# Reading a nanobody interface on Wag31

The surface of Wag31 covered by this nanobody has two parts. One is the N-terminal stretch of the sequence shown, where a short helix carrying two aspartates lies between loops. The other is the face of a helix near the C-terminus, with a glutamate beside several nonpolar side chains. Wag31 is a cell wall synthesis protein from Mycobacteriales.

Target sequence: MGLSADDVRAVTFSKPPFGARGYREDDVDDFLDRVEATLRGADRLTAAEVREITFRRPRFGHRGYDEREVDAFLDLVEKTLTR

Starting nanobody: EVQLVESGGGLVQAGGSLRLFCAASGFTVSSAIMAWLRQAPGKRREWVATILGSGITLYADSVKDRFTISRDNAKNTVSLQMNSLKPEDTAIYFCARLEKISIGGNLDVPDYWGQGTQVTVSS

The two are predicted to dock like this:
């Protein structure tokens, strides 16, 4: 049993702890759009691409998404696509 | 209207088990994101477990492998099976409906929650 496209659309991430840097929101959001599309049959992301993805650091003045939370969700995505 | 009613709480000895129930009305649990939250005296409310519309379950690290969230679509209920209970599990447990999935257990997303059911684990 794996994630649905609706699950991906519903996910949110916290900001990292104060003083820590996270992943750039735009990069994560764009990637999750591809994940959602893949789960709906409109794209062909693979588990390997999820495993290998990297995200830029947030822009100056932005904290981004908490890396730990994003990484945890991408683990679920990778497992969903490894079927 | 939307109502969530928790039940099944009580006093149990450490190492014991307890099953909580959440009866939902005004919506269908099978298409919702449902969660259990808990609040111990003097502490902030914390996330315990979530079941997604797809059936995927997520757990806080503190309860992983001891608690199981499930749902019964025919009865429109959500359950929390709690095994190997510890005194630190003592809290009021709330059933909640979420609009968003929070991986880090962020509690700013619940739309509705119930009145809660008390669980007390004696040492």

All structures and outcomes here are computed predictions, and none has been tested experimentally. Numbering runs sequentially along each chain, with no antibody scheme. Each mutant is compared with the parent sequence, meaning the best design up to that point. Every change is in the binder, within its binding loops CDR1, CDR2 and CDR3.

## CDR2 and the base of CDR3

Q: Is the p.Gly53Phe mutant predicted to bind Wag31 more tightly than the starting nanobody?

A: Yes, far more tightly in the prediction, and it becomes the parent sequence. The starting nanobody cannot be placed reliably on the target. In the mutant, Phe53 of CDR2 lies against target Asp6 and Asp7, and its backbone hydrogen-bonds to Asp7. The ring probably supplies packing surface that glycine lacks, and replacing glycine may also steady the loop.

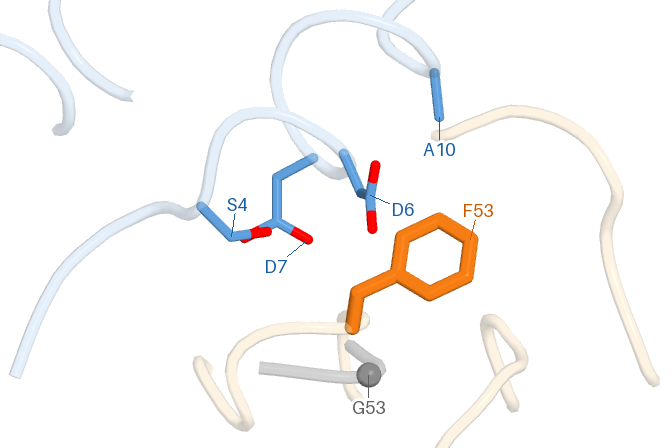
The p.Gly53Phe change beside target Ser4, Asp6, Asp7 and Ala10, with the old side chain in gray, the new one in orange and target residues in blue. In every panel, a dashed line is a polar contact in that particular model; a bond that most other predictions lack is treated as absent in the text.

Q: In which direction does p.Phe53Asn + p.Ile56Leu + p.Leu58Ile push predicted binding?

A: Sharply downward, so the parent sequence stays. In the parent, Phe53 covers the target's two aspartates, Ile56 rests on target Gly2 and Leu3, and Leu58 grazes target Leu76. The mutant has no dependable placement. Loss of the ring is a plausible cause, but the three CDR2 changes cannot be separated.

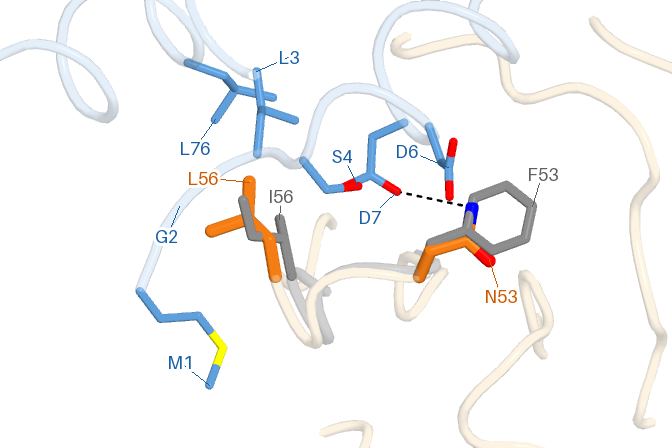
The p.Phe53Asn and p.Ile56Leu changes near target Gly2, Leu3, Asp6 and Asp7.

Q: What does p.Leu98Ala do to modelled binding?

A: It weakens it, and the change is dropped. Neither leucine nor alanine at this CDR3 position keeps a consistent contact with Wag31, yet binder Ile101 loses its packing against target Val11. Leu98 may therefore support the loop shape that presents Ile101.

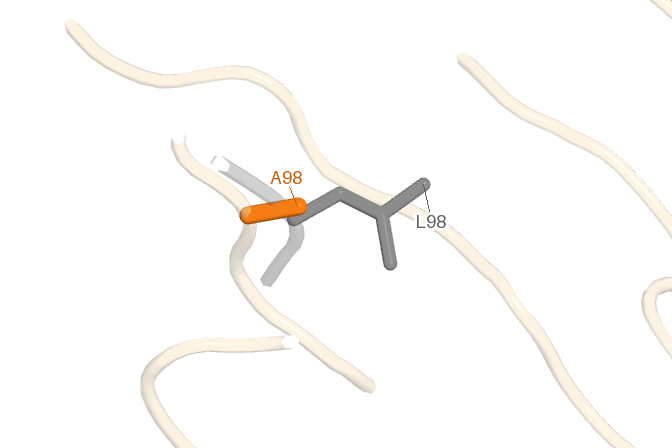
The p.Leu98Ala change, with no target residue near enough to draw.

Q: If we introduce p.Leu52Asn + p.Phe53Asn + p.Ser54Arg, should we expect the binder to improve?

A: No, expect a steep decline, which leaves the parent sequence in place. In the parent, Leu52 and Phe53 both lean on target Asp7, while Ser54 hydrogen-bonds to it through backbone and side chain and touches target Leu3. The mutant yields no reliable complex. It probably suffers from losing nonpolar packing, from fitting a long arginine into a serine's space, or from both.

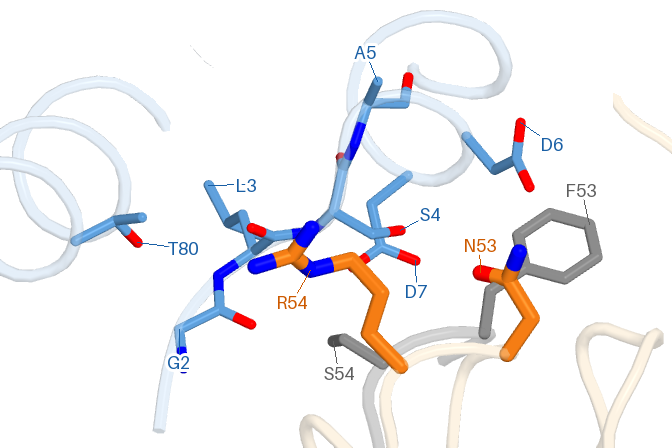
The p.Ser54Arg and p.Phe53Asn changes, laid onto the parent's pose, near target Leu3, Ser4, Asp6 and Asp7.

## CDR3, CDR2 and the target's N-terminal stretch

Q: Is predicted binding lost with p.Ile56Val + p.Ile103Leu + p.Val109Leu + p.Pro110Ile?

A: No, it is gained, and all four changes enter the parent sequence. Binder Val56 keeps the contacts with target Gly2 and Leu3 and adds Met1. In CDR3, Ile103 meets target Val11, Glu69 and Phe73, whereas Leu103 meets only Phe73. Binder Leu109 now brushes target Thr12, and position 110 has no lasting contact either way. No single change can be credited.

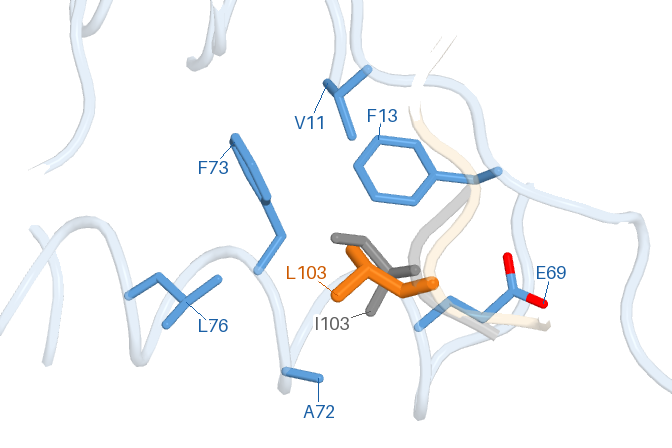
The p.Ile103Leu change among target Val11, Glu69, Phe73 and their neighbours.

Q: Is the p.Ser54Asn mutant predicted to bind more tightly than the parent sequence?

A: No, predicted binding is far weaker, and serine stays. Binder Ser54 sits against target Leu3 and Ser4, hydrogen-bonds to the Gly2 backbone, and bonds to Asp7 through both its backbone and its hydroxyl. Asparagine keeps the Gly2 and Ser4 contacts but loses Leu3 and the bonds to Asp7. Although also polar, it seems too long for this arrangement.

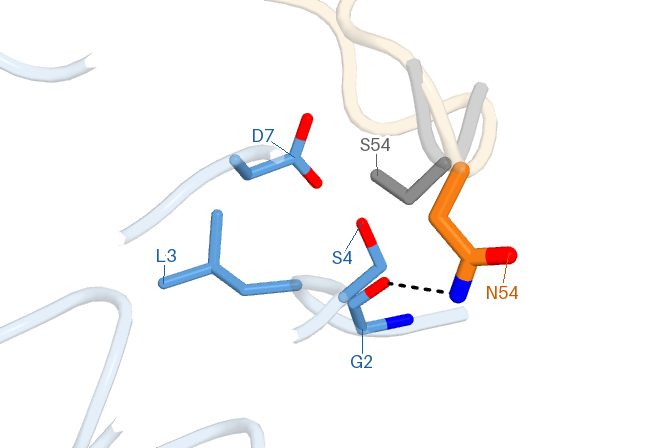
The p.Ser54Asn change with target Gly2, Leu3, Ser4 and Asp7.

Q: In which direction does p.Leu109Val push computed binding?

A: Upward, so the original valine returns to the parent sequence. Both side chains only skim target Thr12, and these contacts do not explain the gain. The result suggests that the earlier four-change mutant improved despite its Leu109.

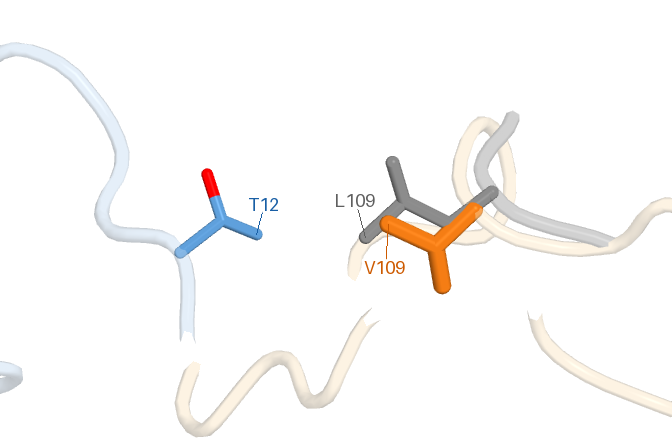
The p.Leu109Val change beside target Thr12.

Q: What does p.Gly55Ala + p.Val56Thr + p.Ser102Arg do to predicted binding?

A: It weakens it greatly, and none of the changes is kept. Binder position 55 grazes target Met1 either way. Thr56 keeps Met1 but trades valine's packing on target Gly2 and Leu3 for a hydrogen bond to the Gly2 backbone. Where Ser102 only brushes target Thr12, Arg102 lies against Thr12 and Ser14 and hydrogen-bonds to Ser14. Meanwhile binder Leu103 loses a contact with target Glu69 that it makes in the current parent. The new bonds apparently fail to offset the losses, though the blame cannot be divided.

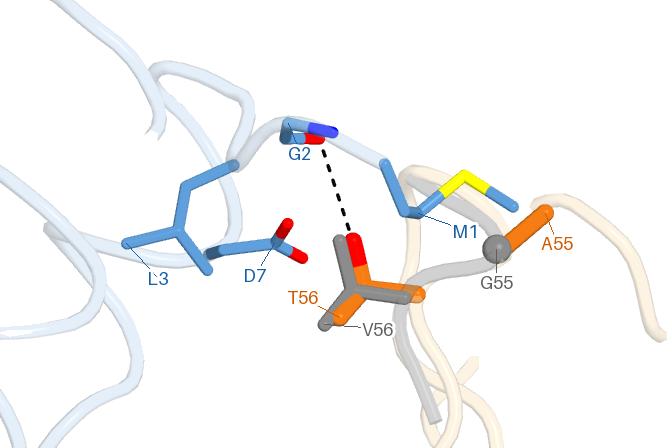
The p.Val56Thr and p.Gly55Ala changes with target Met1, Gly2, Leu3 and Asp7.

Q: If we introduce p.Phe53Lys + p.Val56Phe + p.Ile101Ser, should we expect the binder to improve?

A: No, expect a large decline; the parent sequence stands. The mutant cannot be positioned with confidence. Besides altering two CDR2 packing residues, it replaces binder Ile101, which nestles against target Asp7, Ala10 and Val11 and pairs backbone to backbone with Ala10 and Thr12. Serine offers little of that nonpolar surface. Lysine might seem suited to the target's aspartates, but any attraction is not enough to rescue this combination.

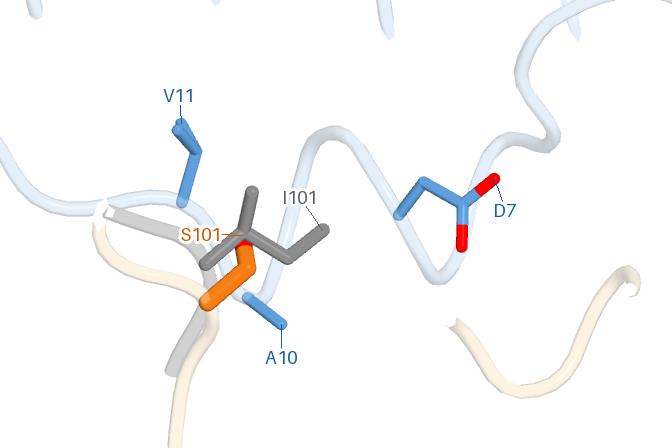
The p.Ile101Ser change with target Asp7, Ala10 and Val11.

Q: Is modelled binding lost with p.Phe53Tyr?

A: No, it is preserved at about the same level, and the parent keeps phenylalanine. Tyrosine makes the same contacts with target Asp6 and Asp7, including the hydrogen bond from its backbone. The shared aromatic ring appears to be what counts, with the hydroxyl adding little.

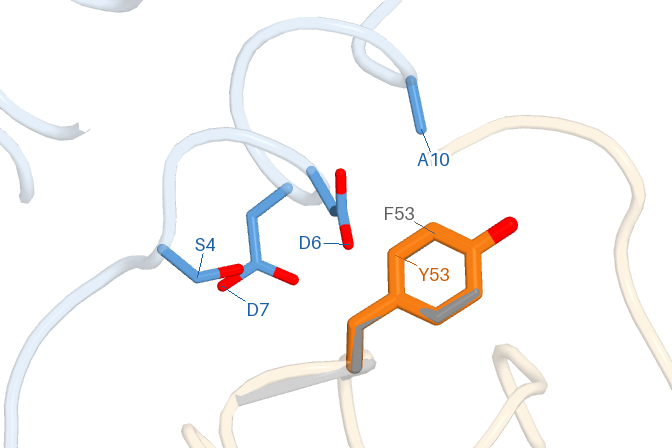
The p.Phe53Tyr change with target Ser4, Asp6, Asp7 and Ala10.

## CDR3 along target Ala10 to Thr12

Q: Is the p.Lys100Arg + p.Asn106Ser + p.Ile110Val mutant predicted to bind more tightly than the parent sequence?

A: Yes, tighter binding is predicted, and all three changes are carried forward. Like lysine, binder Arg100 lies along target Ala10 and Thr12, and it adds hydrogen bonds to the backbone of Ala10 and Val11. Binder position 106 gives up a faint contact with target Ser14, and position 110 still has no consistent partner. The new bonds are a tempting explanation, but this mutant does not isolate them.

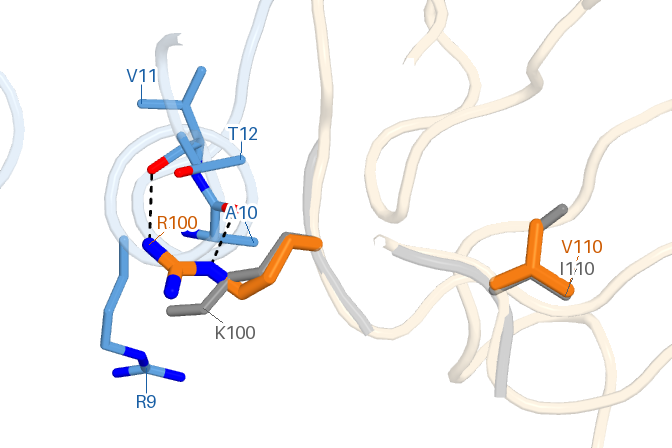
The p.Lys100Arg and p.Ile110Val changes, with target Arg9, Ala10, Val11 and Thr12.

Q: In which direction does p.Arg100Lys push predicted binding?

A: Nowhere much; it stays put, and the parent retains arginine. Lysine loses the hydrogen bonds to the target backbone but still rests on Ala10 and Thr12. Those bonds therefore seem to add little, and the preceding gain may owe more to binder position 106 or 110, for reasons the contacts do not reveal.

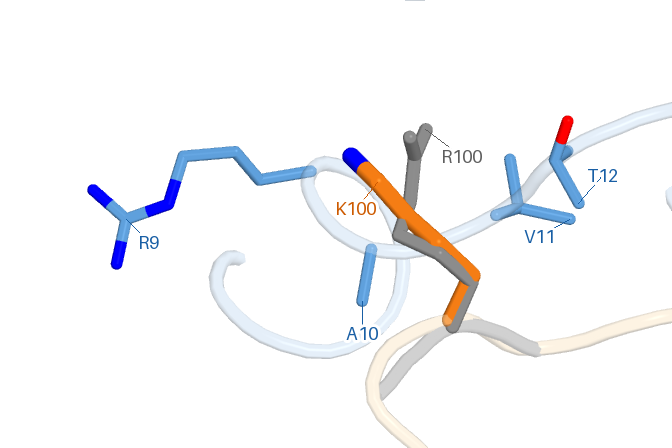
The p.Arg100Lys change with target Arg9, Ala10, Val11 and Thr12.

## Around target Phe73 and Asp7

Q: What does p.Leu103Ile do to computed binding?

A: Nothing notable; it holds steady, and leucine remains. Binder Leu103 contacts target Glu69 and Phe73, while isoleucine also reaches Val11 and Phe13. This largely nonpolar patch seems to accept either isomer, and the wider contact brings no clear benefit.

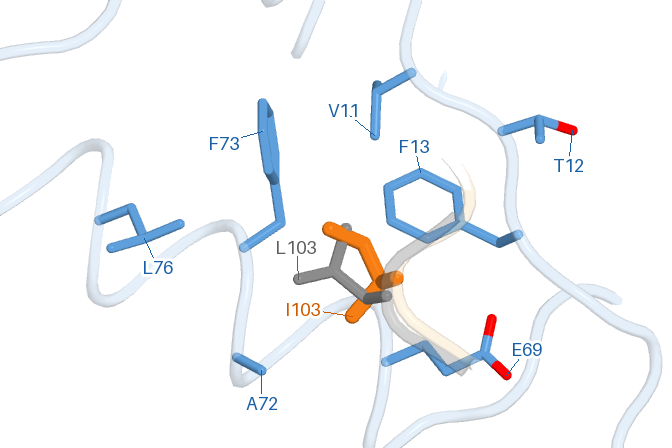
The p.Leu103Ile change among target Val11, Phe13, Glu69 and Phe73.

Q: If we introduce p.Ile33Leu + p.Ser54Asn + p.Leu58Ile + p.Leu103Phe, should we expect the binder to improve?

A: No, expect a decline, so the parent sequence is unchanged. In CDR1, Leu33 lightly touches target Asp7 as well as the Ala10 that isoleucine reaches, and binder position 58 still grazes target Leu76. Phe103 spreads beyond target Glu69 and Phe73 to Val11, Ala72 and Leu76. Asn54 loses target Leu3 and the side-chain bond to Asp7, although its backbone bond survives. Asparagine is the likely liability, given its effect alone. The drop is milder here, but that does not establish Phe103 as helpful.

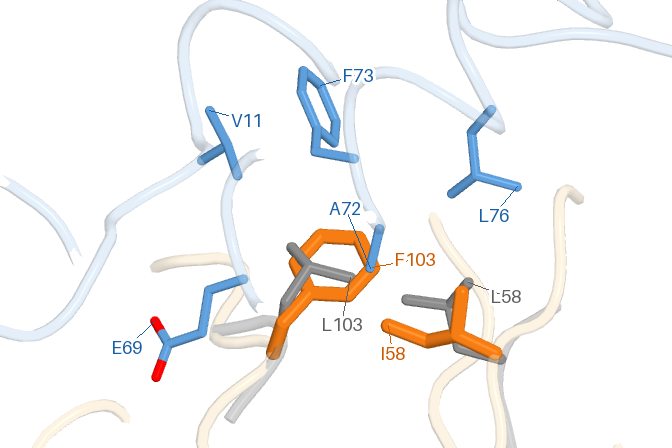
The p.Leu103Phe and p.Leu58Ile changes with target Val11, Glu69, Ala72, Phe73 and Leu76.

Q: Is predicted binding lost with p.Ser54Asp?

A: Yes, it declines steeply, and serine is kept. Binder Asp54 hydrogen-bonds to the backbone and side chain of target Ser4 but gives up serine's contacts with Gly2, Leu3 and Asp7. It also puts a negative charge close to Asp7, so repulsion probably compounds the loss of the hydroxyl donor.

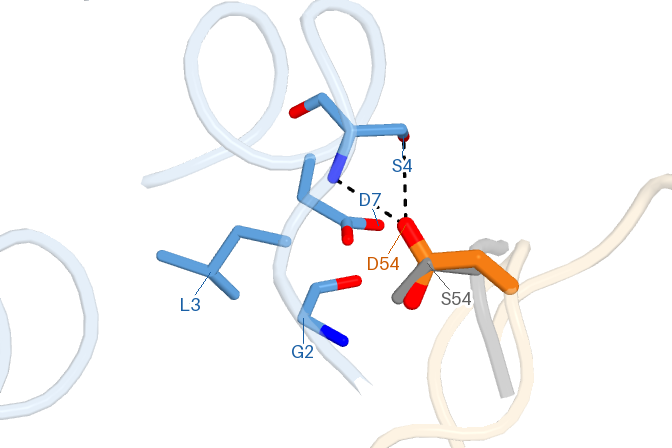
The p.Ser54Asp change with target Gly2, Leu3, Ser4 and Asp7.

Q: Is the p.Leu103Glu mutant predicted to bind more tightly than the parent sequence?

A: No, modelled binding is much weaker, and the change is discarded. Binder Glu103 still touches target Glu69 but loses Phe73, and the nanobody shifts on the target. A carboxylate is probably a poor fit for a nonpolar patch bordered by another glutamate.

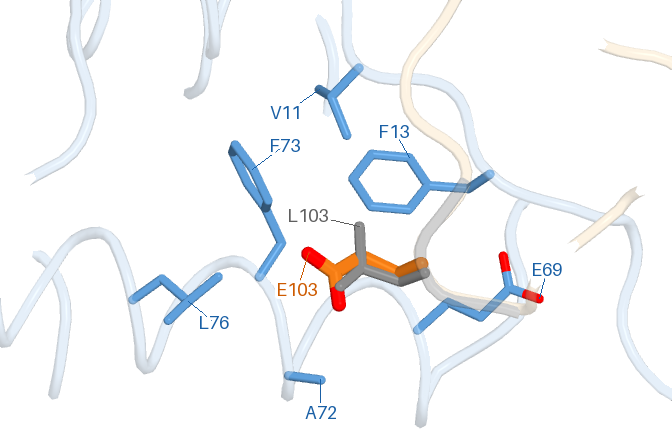
The p.Leu103Glu change among target Val11, Glu69, Phe73 and Leu76.

Q: In which direction does p.Phe53Lys + p.Ser54Asn + p.Leu58Trp + p.Arg100Ser push computed binding?

A: Far downward, and the parent sequence stays. No trustworthy arrangement of the complex emerges. The mutant removes the ring over target Asp6 and Asp7, the serine bonded to Asp7, and the long side chain along Ala10 and Thr12. It also adds bulk where leucine only skims target Leu76. Asn54 is unfavorable alone, but the share of each other change is unknown.

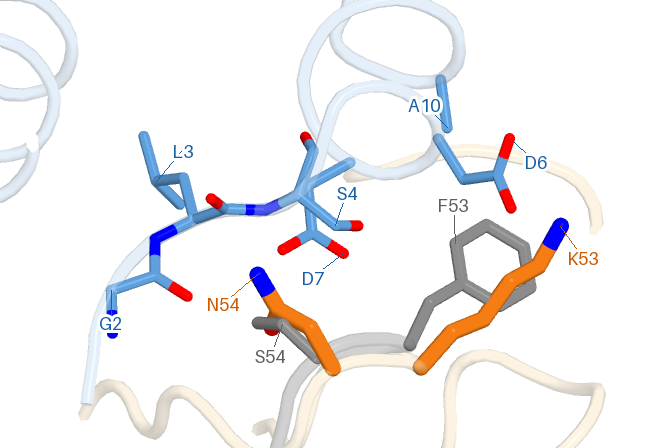
The p.Ser54Asn and p.Phe53Lys changes, laid onto the parent's pose, near target Gly2, Ser4, Asp6 and Asp7.

## The whole interface

The best design overall is the parent sequence formed by p.Lys100Arg + p.Asn106Ser + p.Ile110Val. Relative to the start, it carries p.Gly53Phe + p.Ile56Val + p.Lys100Arg + p.Ile103Leu + p.Asn106Ser + p.Pro110Val. It is predicted to bind far better than the start, and its interface is modelled with confidence.

Final sequence: EVQLVESGGGLVQAGGSLRLFCAASGFTVSSAIMAWLRQAPGKRREWVATILFSGVTLYADSVKDRFTISRDNAKNTVSLQMNSLKPEDTAIYFCARLERISLGGSLDVVDYWGQGTQVTVSS

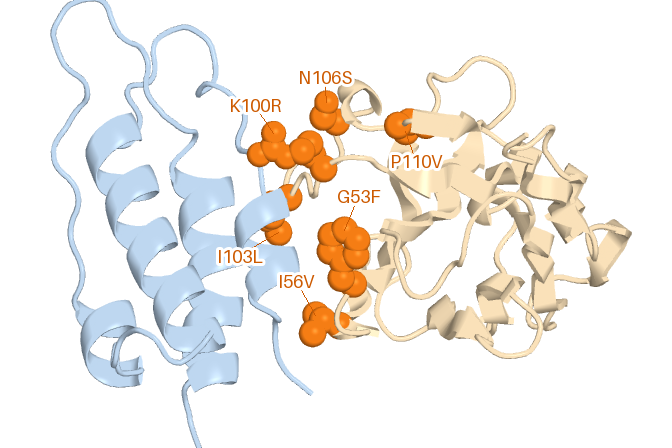
The whole final complex, with Wag31 in pale blue, the nanobody in pale orange and side chains that differ from the start as orange spheres.

In CDR2, the predictions favor a cluster built around target Asp7: Leu52 alongside it, an aromatic ring at binder position 53 (phenylalanine or tyrosine), and serine's small hydroxyl at 54. An aliphatic residue at binder position 56, valine in the best design, covers the target's N-terminus.

In CDR3, they favor arginine or lysine at 100 along target Ala10 and Thr12, and leucine or isoleucine at 103 against target Glu69 and Phe73. Binder Ile101 supplies both nonpolar packing and backbone pairing, although its contribution is never isolated. Leucine is preferred to alanine at 98, and valine to leucine at 109, despite little or no direct contact.

The predictions argue against glycine at binder position 53, asparagine at 54, and negative charge at 54 or 103, where the target presents acidic residues of its own. They also discourage trading nonpolar packing for polar side chains, though most of that evidence comes from combined changes.